A binder for this site has to satisfy two kinds of chemistry at once. On the bacterial demethylmenaquinone methyltransferase / 2-methoxy-6-polyprenyl-1,4-benzoquinol methylase, oily side chains lie beside polar loops and clustered charges. Covering the former sheds water favorably, while burying the latter is costly unless they find new partners.

The target sequence: MDDGLSRLFLDNIRGAIPFAGAQIEAMMLVVDAALPEVASFLDLGCGDGILGRAILERYPNAQGTFIDFSETMLNEAKKRYTGQGNAEFIVSDFGRSRWMEDVKKGAPFNVVVSGYAIHHQPDERKKQLFGEIFGLLSPGGVFVNVEHVSSSSKWLGSVSDNLFIDSLYDFHKKGGSTKSREEMAHDFFRRPDKDANILAPVEAQCEWLRSIGFEDVDCYFKVFELAVFGGRRPF

The starting minibinder, 81 residues long: SKEIVELFKKLIDDPNFSPESARYMMRTLQFYAMGTEDKEILRQMVELLRKAQEKFPELKKEAQKYIDYIKDKIKRIEAKE

Here is the predicted structure of the unmutated complex.
Amino acid sequence: MDDGLSRLFLDNIRGAIPFAGAQIEAMMLVVDAALPEVASFLDLGCGDGILGRAILERYPNAQGTFIDFSETMLNEAKKRYTGQGNAEFIVSDFGRSRWMEDVKKGAPFNVVVSGYAIHHQPDERKKQLFGEIFGLLSPGGVFVNVEHVSSSSKWLGSVSDNLFIDSLYDFHKKGGSTKSREEMAHDFFRRPDKDANILAPVEAQCEWLRSIGFEDVDCYFKVFELAVFGGRRPF
Amino acid sequence: SKEIVELFKKLIDDPNFSPESARYMMRTLQFYAMGTEDKEILRQMVELLRKAQEKFPELKKEAQKYIDYIKDKIKRIEAKE
């Protein structure tokens, strides 16, 4: 009863992100194009497991490994799990390299996906983490990052901010809020979690992937600060 | 909003509620605070955040940012009354 309603609130938060479905569709196009099947995947910083579930929708027999800092989110991911049998749900801090031992049982992975998780890491840690992901992929495996990236100018940043504010405004208005868009914008710009985001340009992140040895590196989808990018480990 | 507050009231007392769970709670409360003008719900959010400060002293500064954010919203609502 309480659990069902509470988990619906987590779905509603995702509904406030513009283009969220399109980012997942772009991720799956890359996965499908790169692989005839998926035997094992990692959802890194999985939250409630939405990216891993997208993979399972097409590859229901894949072995899934779900990792997140938050036990609360992993419990939600367990409740929402749609796969056949073998899955691991691991509380681990991938800000530190020891996380690789925690996921070793499922490695090597055909697919590593991450959504809105890596951008909390300092850039030096992002680079290290991409190298760690490379080492955990099977030959021909693919990494896809569904992410929030930095803008190249203040003006482009403001366009992206307005996209988020409009989406938040519409979401809360449908939920009964009487706040004006201006009040919503004020709350958006003052939000405390903004300082936890360490955004990097997608171009720089793609260059880091290339320097590690990923091939077919590109930004597969971009609407301002909303991006899907990644690469493939060579055969 | 009232339902998410009641959920976290139950979860925060669980021995397995971690500092990472508390950070997730902070973001979740921030999100729903944007959409509510119910002062009682907002005050309950502040009390959850204070409880997180007591349970996890390492999060005291971080949680205070969310407390200040929500208290400012309460003040703005009261100023309109």

All structures and binding effects described here came from computation rather than measurement. Each set of edits was made to the working design, the best binder so far.

## Design 1: E20M, M34Q

Binder Glu20 rested against target Phe69, and Met34 against target Leu168, Asp187 and Arg191. The edited binder was predicted to bind more weakly. No reliable pose emerged, but polar glutamine may have been a poor neighbor for the leucine.

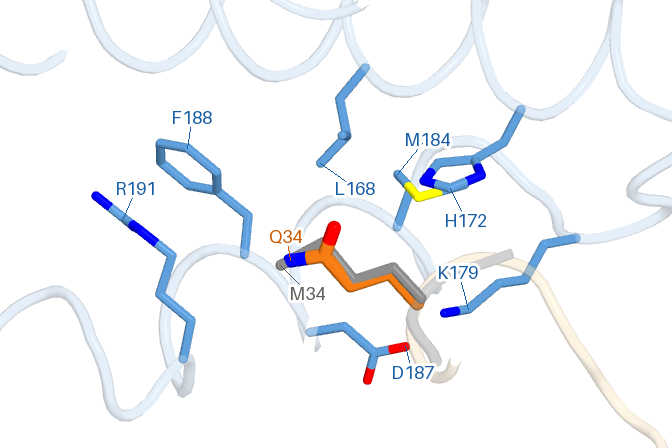
M34Q near target Leu168, Asp187 and Arg191, with the old side chain gray, the new one orange and target residues blue. Only one of the repeated predictions is pictured each time, with dashes for its possible hydrogen bonds; a bond that most other predictions lack is treated as absent in the text.

## Design 2: F17N, Y66W

Phe17, in a binder loop, grazed target Thr72, while Tyr66 on helix 4 lay against target Pro192 and Asp193. The modelled interface deteriorated sharply. The binder could not be placed with confidence, leaving the cause unclear.

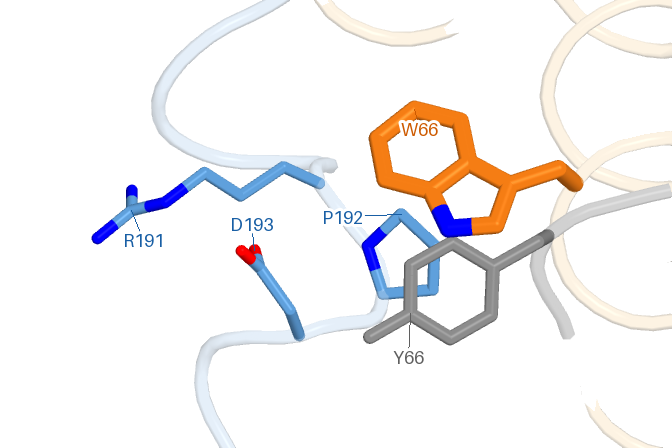
Y66W beside target Arg191, Pro192 and Asp193.

## Design 3: L7I, Y66R

Binder Leu7 on helix 1 brushed target Ser6, and Tyr66 covered target Pro192 and Asp193. Predicted binding weakened, with no dependable pose. Arginine may have replaced the ring's flat packing surface poorly.

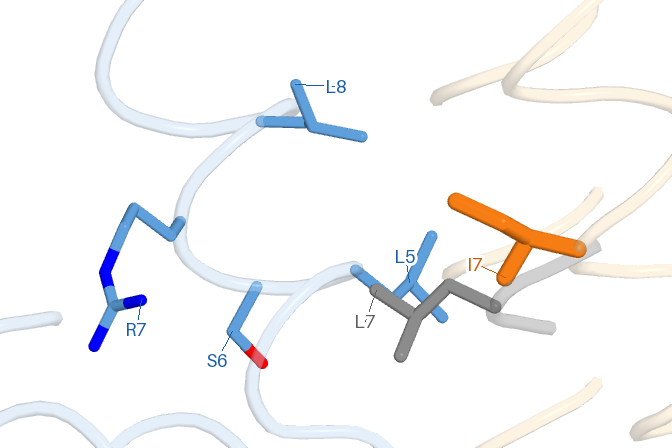
L7I near target Leu5 and Ser6.

## Design 4: Y32V, G35L

On binder helix 2, Tyr32 touched target Phe9 and Ile13 and hydrogen-bonded to the Phe9 backbone. Gly35 skimmed target His172 and Ser177. This design was predicted to bind far more weakly. Its pose was uncertain, but losing a ring and crowding the glycine's space were both plausible costs.

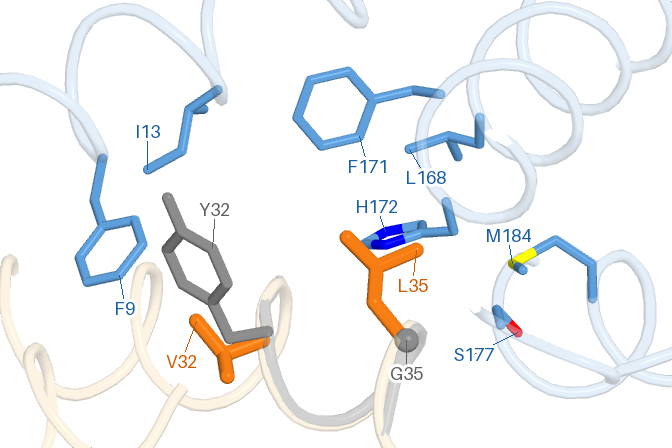
Y32V and G35L laid onto the earlier pose, near target Phe9, Ile13, His172 and Ser177.

## Design 5: F31A, K65P

Binder Phe31 nestled among target Ile13, Ala16, Leu168, Phe171 and His172, and Lys65 formed a salt bridge with target Asp195. The modelled interface deteriorated badly, and no convincing pose remained. Alanine probably left a hydrophobic pocket empty, while proline could have distorted helix 4.

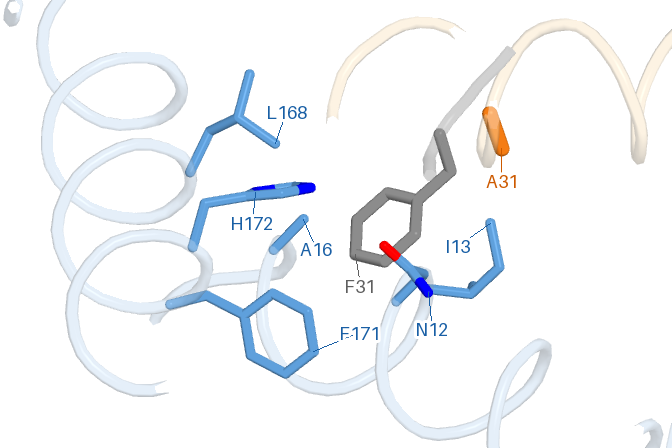
F31A among target Ile13, Ala16, Leu168, Phe171 and His172.

## Design 6: Y32W, K73S

Binder Tyr32 sat on target Phe9 and Ile13. Lys73 paired with target Asp187 but also approached the target's positive Lys179. The result was predicted to bind far more tightly and became the working design.

Trp32 lay against target Asn12 and Phe171, Ser73 hydrogen-bonded to target Arg190, and binder Thr28 now covered target Phe9. A broader ring and relief from charge repulsion may both have helped, though their shares could not be separated.

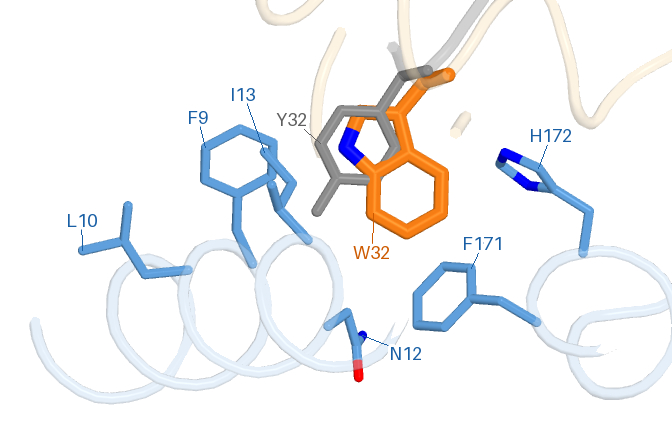
Y32W near target Phe9, Asn12, Ile13 and Phe171.

## Design 7: F31I, G35Y, Y66I, S73Y

Binder Phe31 filled the hydrophobic pocket, Gly35 skirted target His172, Tyr66 met target Pro192, and Ser73 bonded to target Arg190. Predicted binding fell steeply. There was no trustworthy pose, so lost aromatic packing and added bulk remained only suspects.

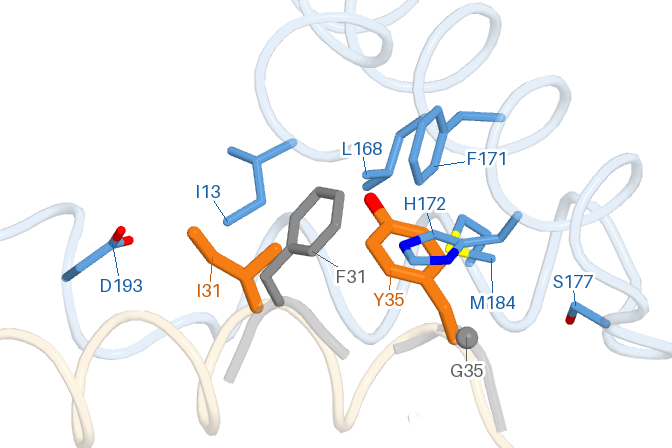
F31I and G35Y laid onto the earlier pose, near target Ile13, Phe171, His172 and Ser177.

## Design 8: L7R, E20D

Binder Leu7 contacted target Asp2 and Leu5, while Glu20 just reached target Phe69. Predicted binding was about the same, and neither edit was kept. Arg7 paired with target Asp2, and Asp20 hydrogen-bonded to target Ser70, Glu71 and Thr72. Losses elsewhere, including binder Phe31's contact with target Leu168, may have offset these gains.

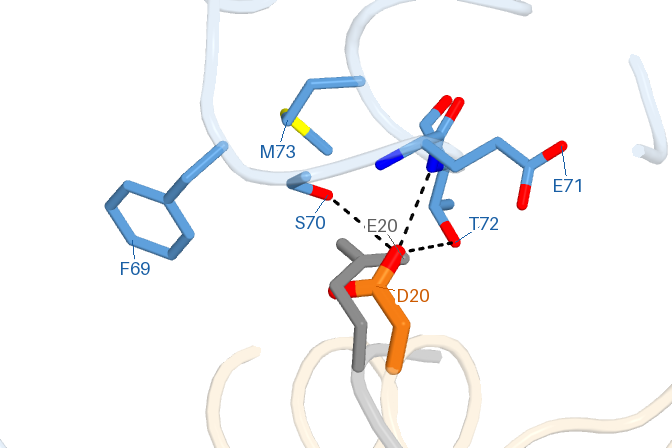
E20D beside target Phe69, Ser70, Glu71 and Thr72.

## Design 9: S21D, S73I

Binder Ser21 hydrogen-bonded to target Thr72, and Ser73 to target Arg190. The modelled interface improved, and both edits were carried forward.

Asp21 bonded to target Ser70 and Thr72, including the threonine's backbone. Ile73 leaned on target Asp187, and binder Tyr24 gained a hydrogen bond to target Asp68. A carboxylate suits the hydroxyls and free backbone NH groups at the start of a helix, which may explain part of the gain.

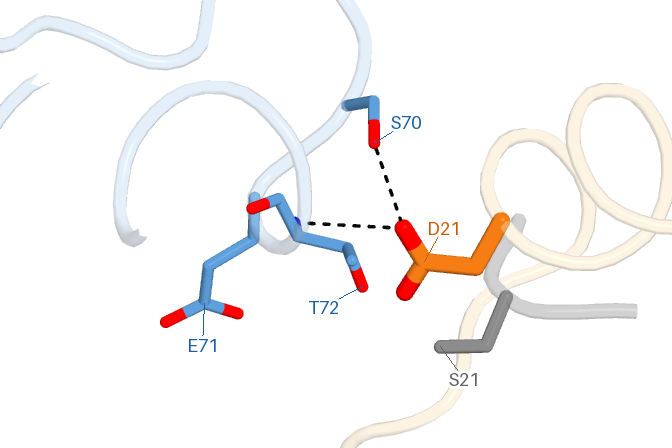
S21D beside target Ser70, Glu71 and Thr72.

## Design 10: D13S, I67V

Neither Asp13 nor Ile67 of the binder had a lasting target contact. Predicted binding hardly moved, and the working design stayed. The replacements also made no steady contact, probably explaining the indifference.

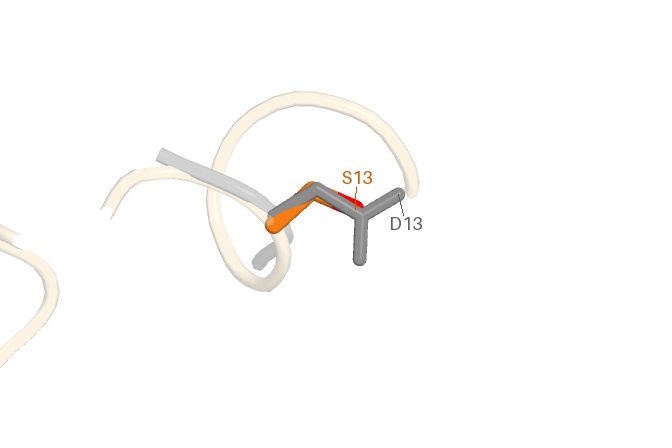
D13S, with no target residue close enough to draw.

## Design 11: G35N, D72S

Binder Gly35 lightly touched target His172, Ser177 and Lys179, and Asp72 formed a salt bridge with target Arg190. This pair was predicted to bind much more weakly.

Asn35 hydrogen-bonded to target His172, and Ser72 to target Arg190. However, binder Phe31 lost its backbone bond to that histidine, and Trp32 left target Phe171. A side chain at position 35 may have displaced its neighbors.

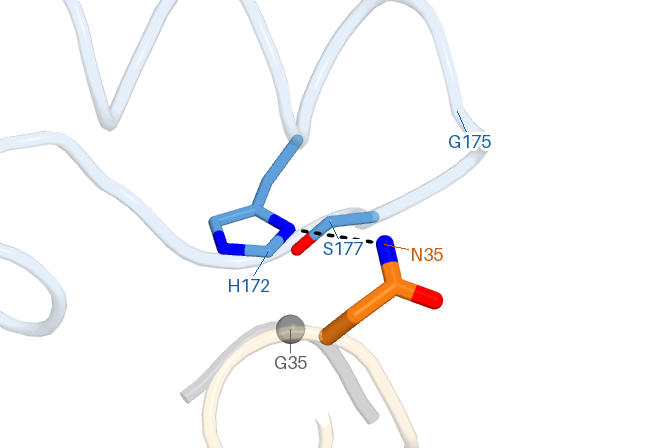
G35N near target His172, Gly175 and Ser177.

## Design 12: W32Y, M34I, Y69W, K75E

Binder Trp32 met target Asn12 and Phe171, Met34 met target Leu168, Asp187 and Arg191, and Tyr69 lay along target Asp187 and Arg190 through Pro192. Lys75 had no steady partner. The modelled interface held level, and the edits were dropped.

Tyr32 reached target Phe9 and Asn12, Ile34 touched target Leu168, Met184 and Phe188, and Trp69 added a bond to the target's Arg190 backbone. These replacements may have been tolerated, or their effects may have cancelled.

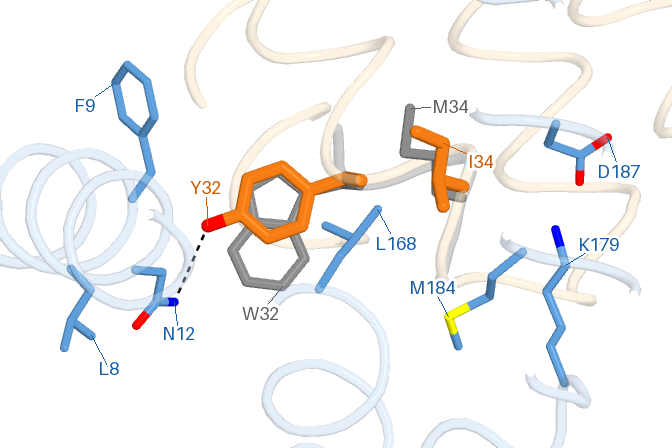
M34I and W32Y near target Phe9, Asn12, Leu168 and Met184.

## Design 13: L7K, F8Y, D14S, Y69W

Binder Leu7 rested on target Leu5, which Phe8 grazed, and Asp14 had no steady partner. Tyr69 hydrogen-bonded to the target's Asp187 backbone. Predicted binding tightened, making this the working design.

Trp69 kept the tyrosine's packing and bonded to the backbones of both target Asp187 and Arg190, while contacts at the other edited positions were unchanged. Binder Met34 also reached target Phe188. Tryptophan was a plausible contributor, though it had brought no net gain with different companions in design 12.

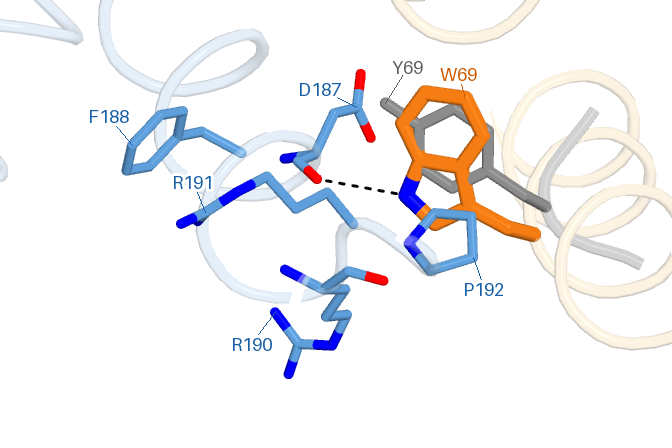
Y69W against target Asp187, Arg190, Arg191 and Pro192.

## Design 14: L11A, D21S

Binder Leu11 brushed target Leu5 and Thr72, while Asp21 bonded to target Ser70 and Thr72. The modelled interface deteriorated. Ala11 stayed peripheral, and Ser21 only grazed the threonine, pointing to the lost hydrogen bonds as a likely cause.

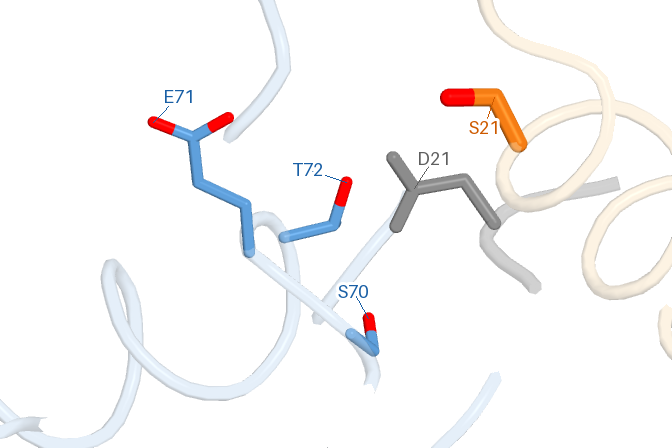
D21S beside target Ser70 and Thr72.

## Design 15: I73V, R76K

Binder Ile73 touched target Asp187, and Arg76 paired with that aspartate while resting on target His186. These edits weakened predicted binding. Val73 scarcely reached the target, and Lys76 kept the salt bridge but left the histidine and approached target Arg190. Reduced packing and charge repulsion may both have mattered.

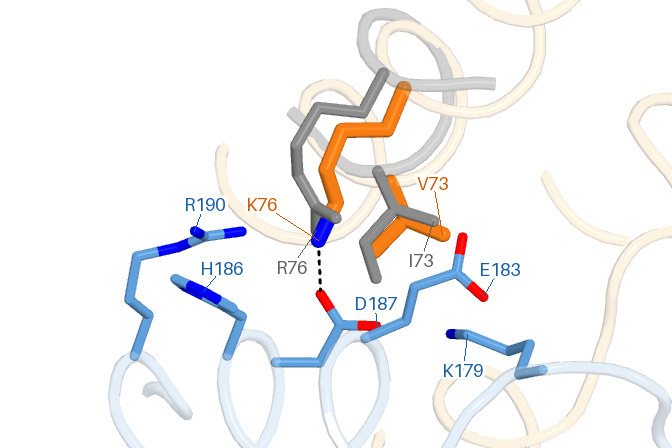
R76K and I73V near target His186, Asp187 and Arg190.

## Design 16: K7E, E20V, D21E, Y66R

Binder Lys7 contacted target Leu5, Glu20 target Phe69, Asp21 target Ser70 and Thr72, and Tyr66 target Pro192 and Asp193. The variant was predicted to bind more weakly.

Glu7 kept its contact and Val20 shifted to target Ser70, but Glu21 bonded only to the threonine and Arg66 touched only the proline. Binder Lys65 also lost its salt bridge. Glutamate may have been too long for position 21, although no edit was isolated.

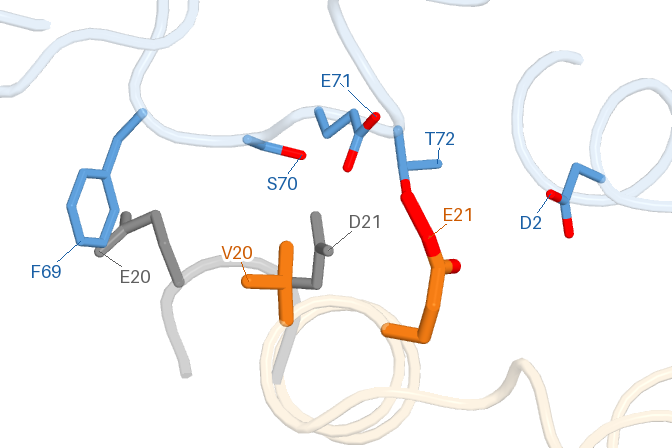
D21E and E20V near target Phe69, Ser70 and Thr72.

## Design 17: E20L, Y24N

Binder Glu20 lay on target Phe69, while Tyr24 bonded to target Asp68 and covered target Ser70 and Met73. The modelled interface deteriorated. Leu20 retained its contact but Asn24 made only glancing ones, suggesting that tyrosine's reach mattered.

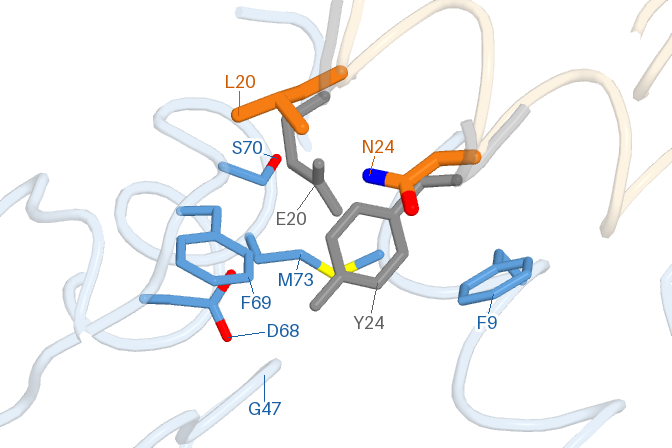
Y24N and E20L near target Asp68, Phe69, Ser70 and Met73.

## Design 18: L11N, E20N

Binder Leu11 skimmed target Leu5 and Thr72, and Glu20 rested on target Phe69. Predicted binding was essentially unchanged, so the working design stood. Asn11 remained marginal and Asn20 still met the phenylalanine, a contact that apparently needed no charge.

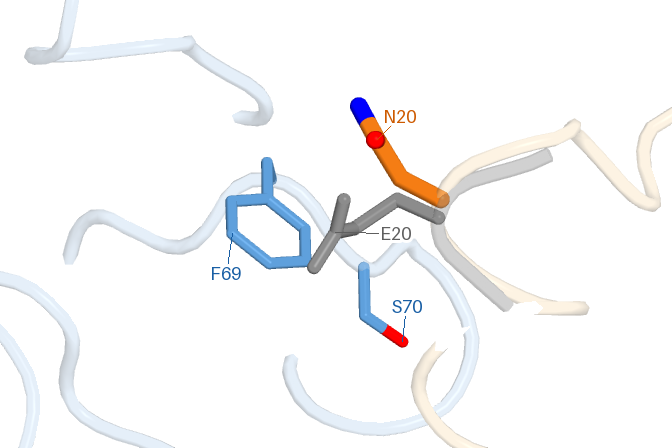
E20N beside target Phe69 and Ser70.

## What the predictions favored

The best binder overall was design 13: SKEIVEKYKKLIDSPNFSPEDARYMMRTLQFWAMGTEDKEILRQMVELLRKAQEKFPELKKEAQKYIDWIKDIIKRIEAKE

It carried L7K, F8Y, D14S, S21D, Y32W, Y69W and K73I, had a confidently modelled interface, and was predicted to bind far more tightly than the start.

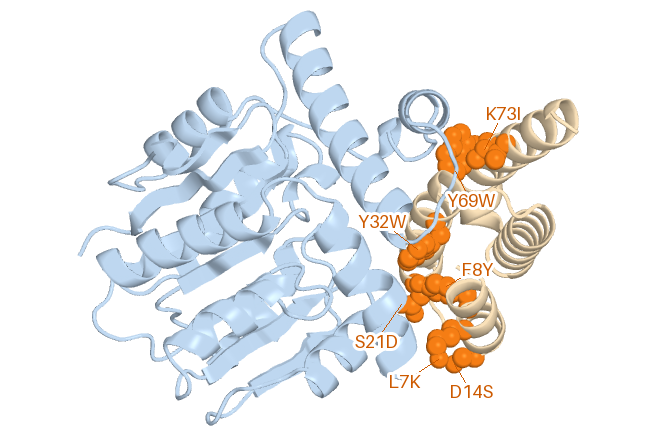
The final complex, with the target pale blue, the binder pale orange and side chains that differ from the start as orange spheres.

Because edits always came in groups, preferences at single positions were inferences. On binder helix 2, the predictions favored Phe31 in the hydrophobic pocket, an aromatic ring at 32, a nonpolar side chain at 34 and glycine at 35. Asp21 supplied a short hydrogen-bond acceptor for target Ser70 and Thr72, and Tyr24 reached target Asp68.

On binder helix 4, they favored Tyr66 and an aromatic at 69 against the target's Pro192 loop, an uncharged residue such as isoleucine at 73, and Arg76 beside target Asp187. Binder Gln30 and Lys80 also made polar contacts but were never varied, while positions 7 and 20 appeared more forgiving.

The changes to avoid, by these predictions, were shrinking the binder's rings at 24, 31 or 32, replacing Asp21 or Tyr66, and adding a side chain at 35, even one that made a new hydrogen bond.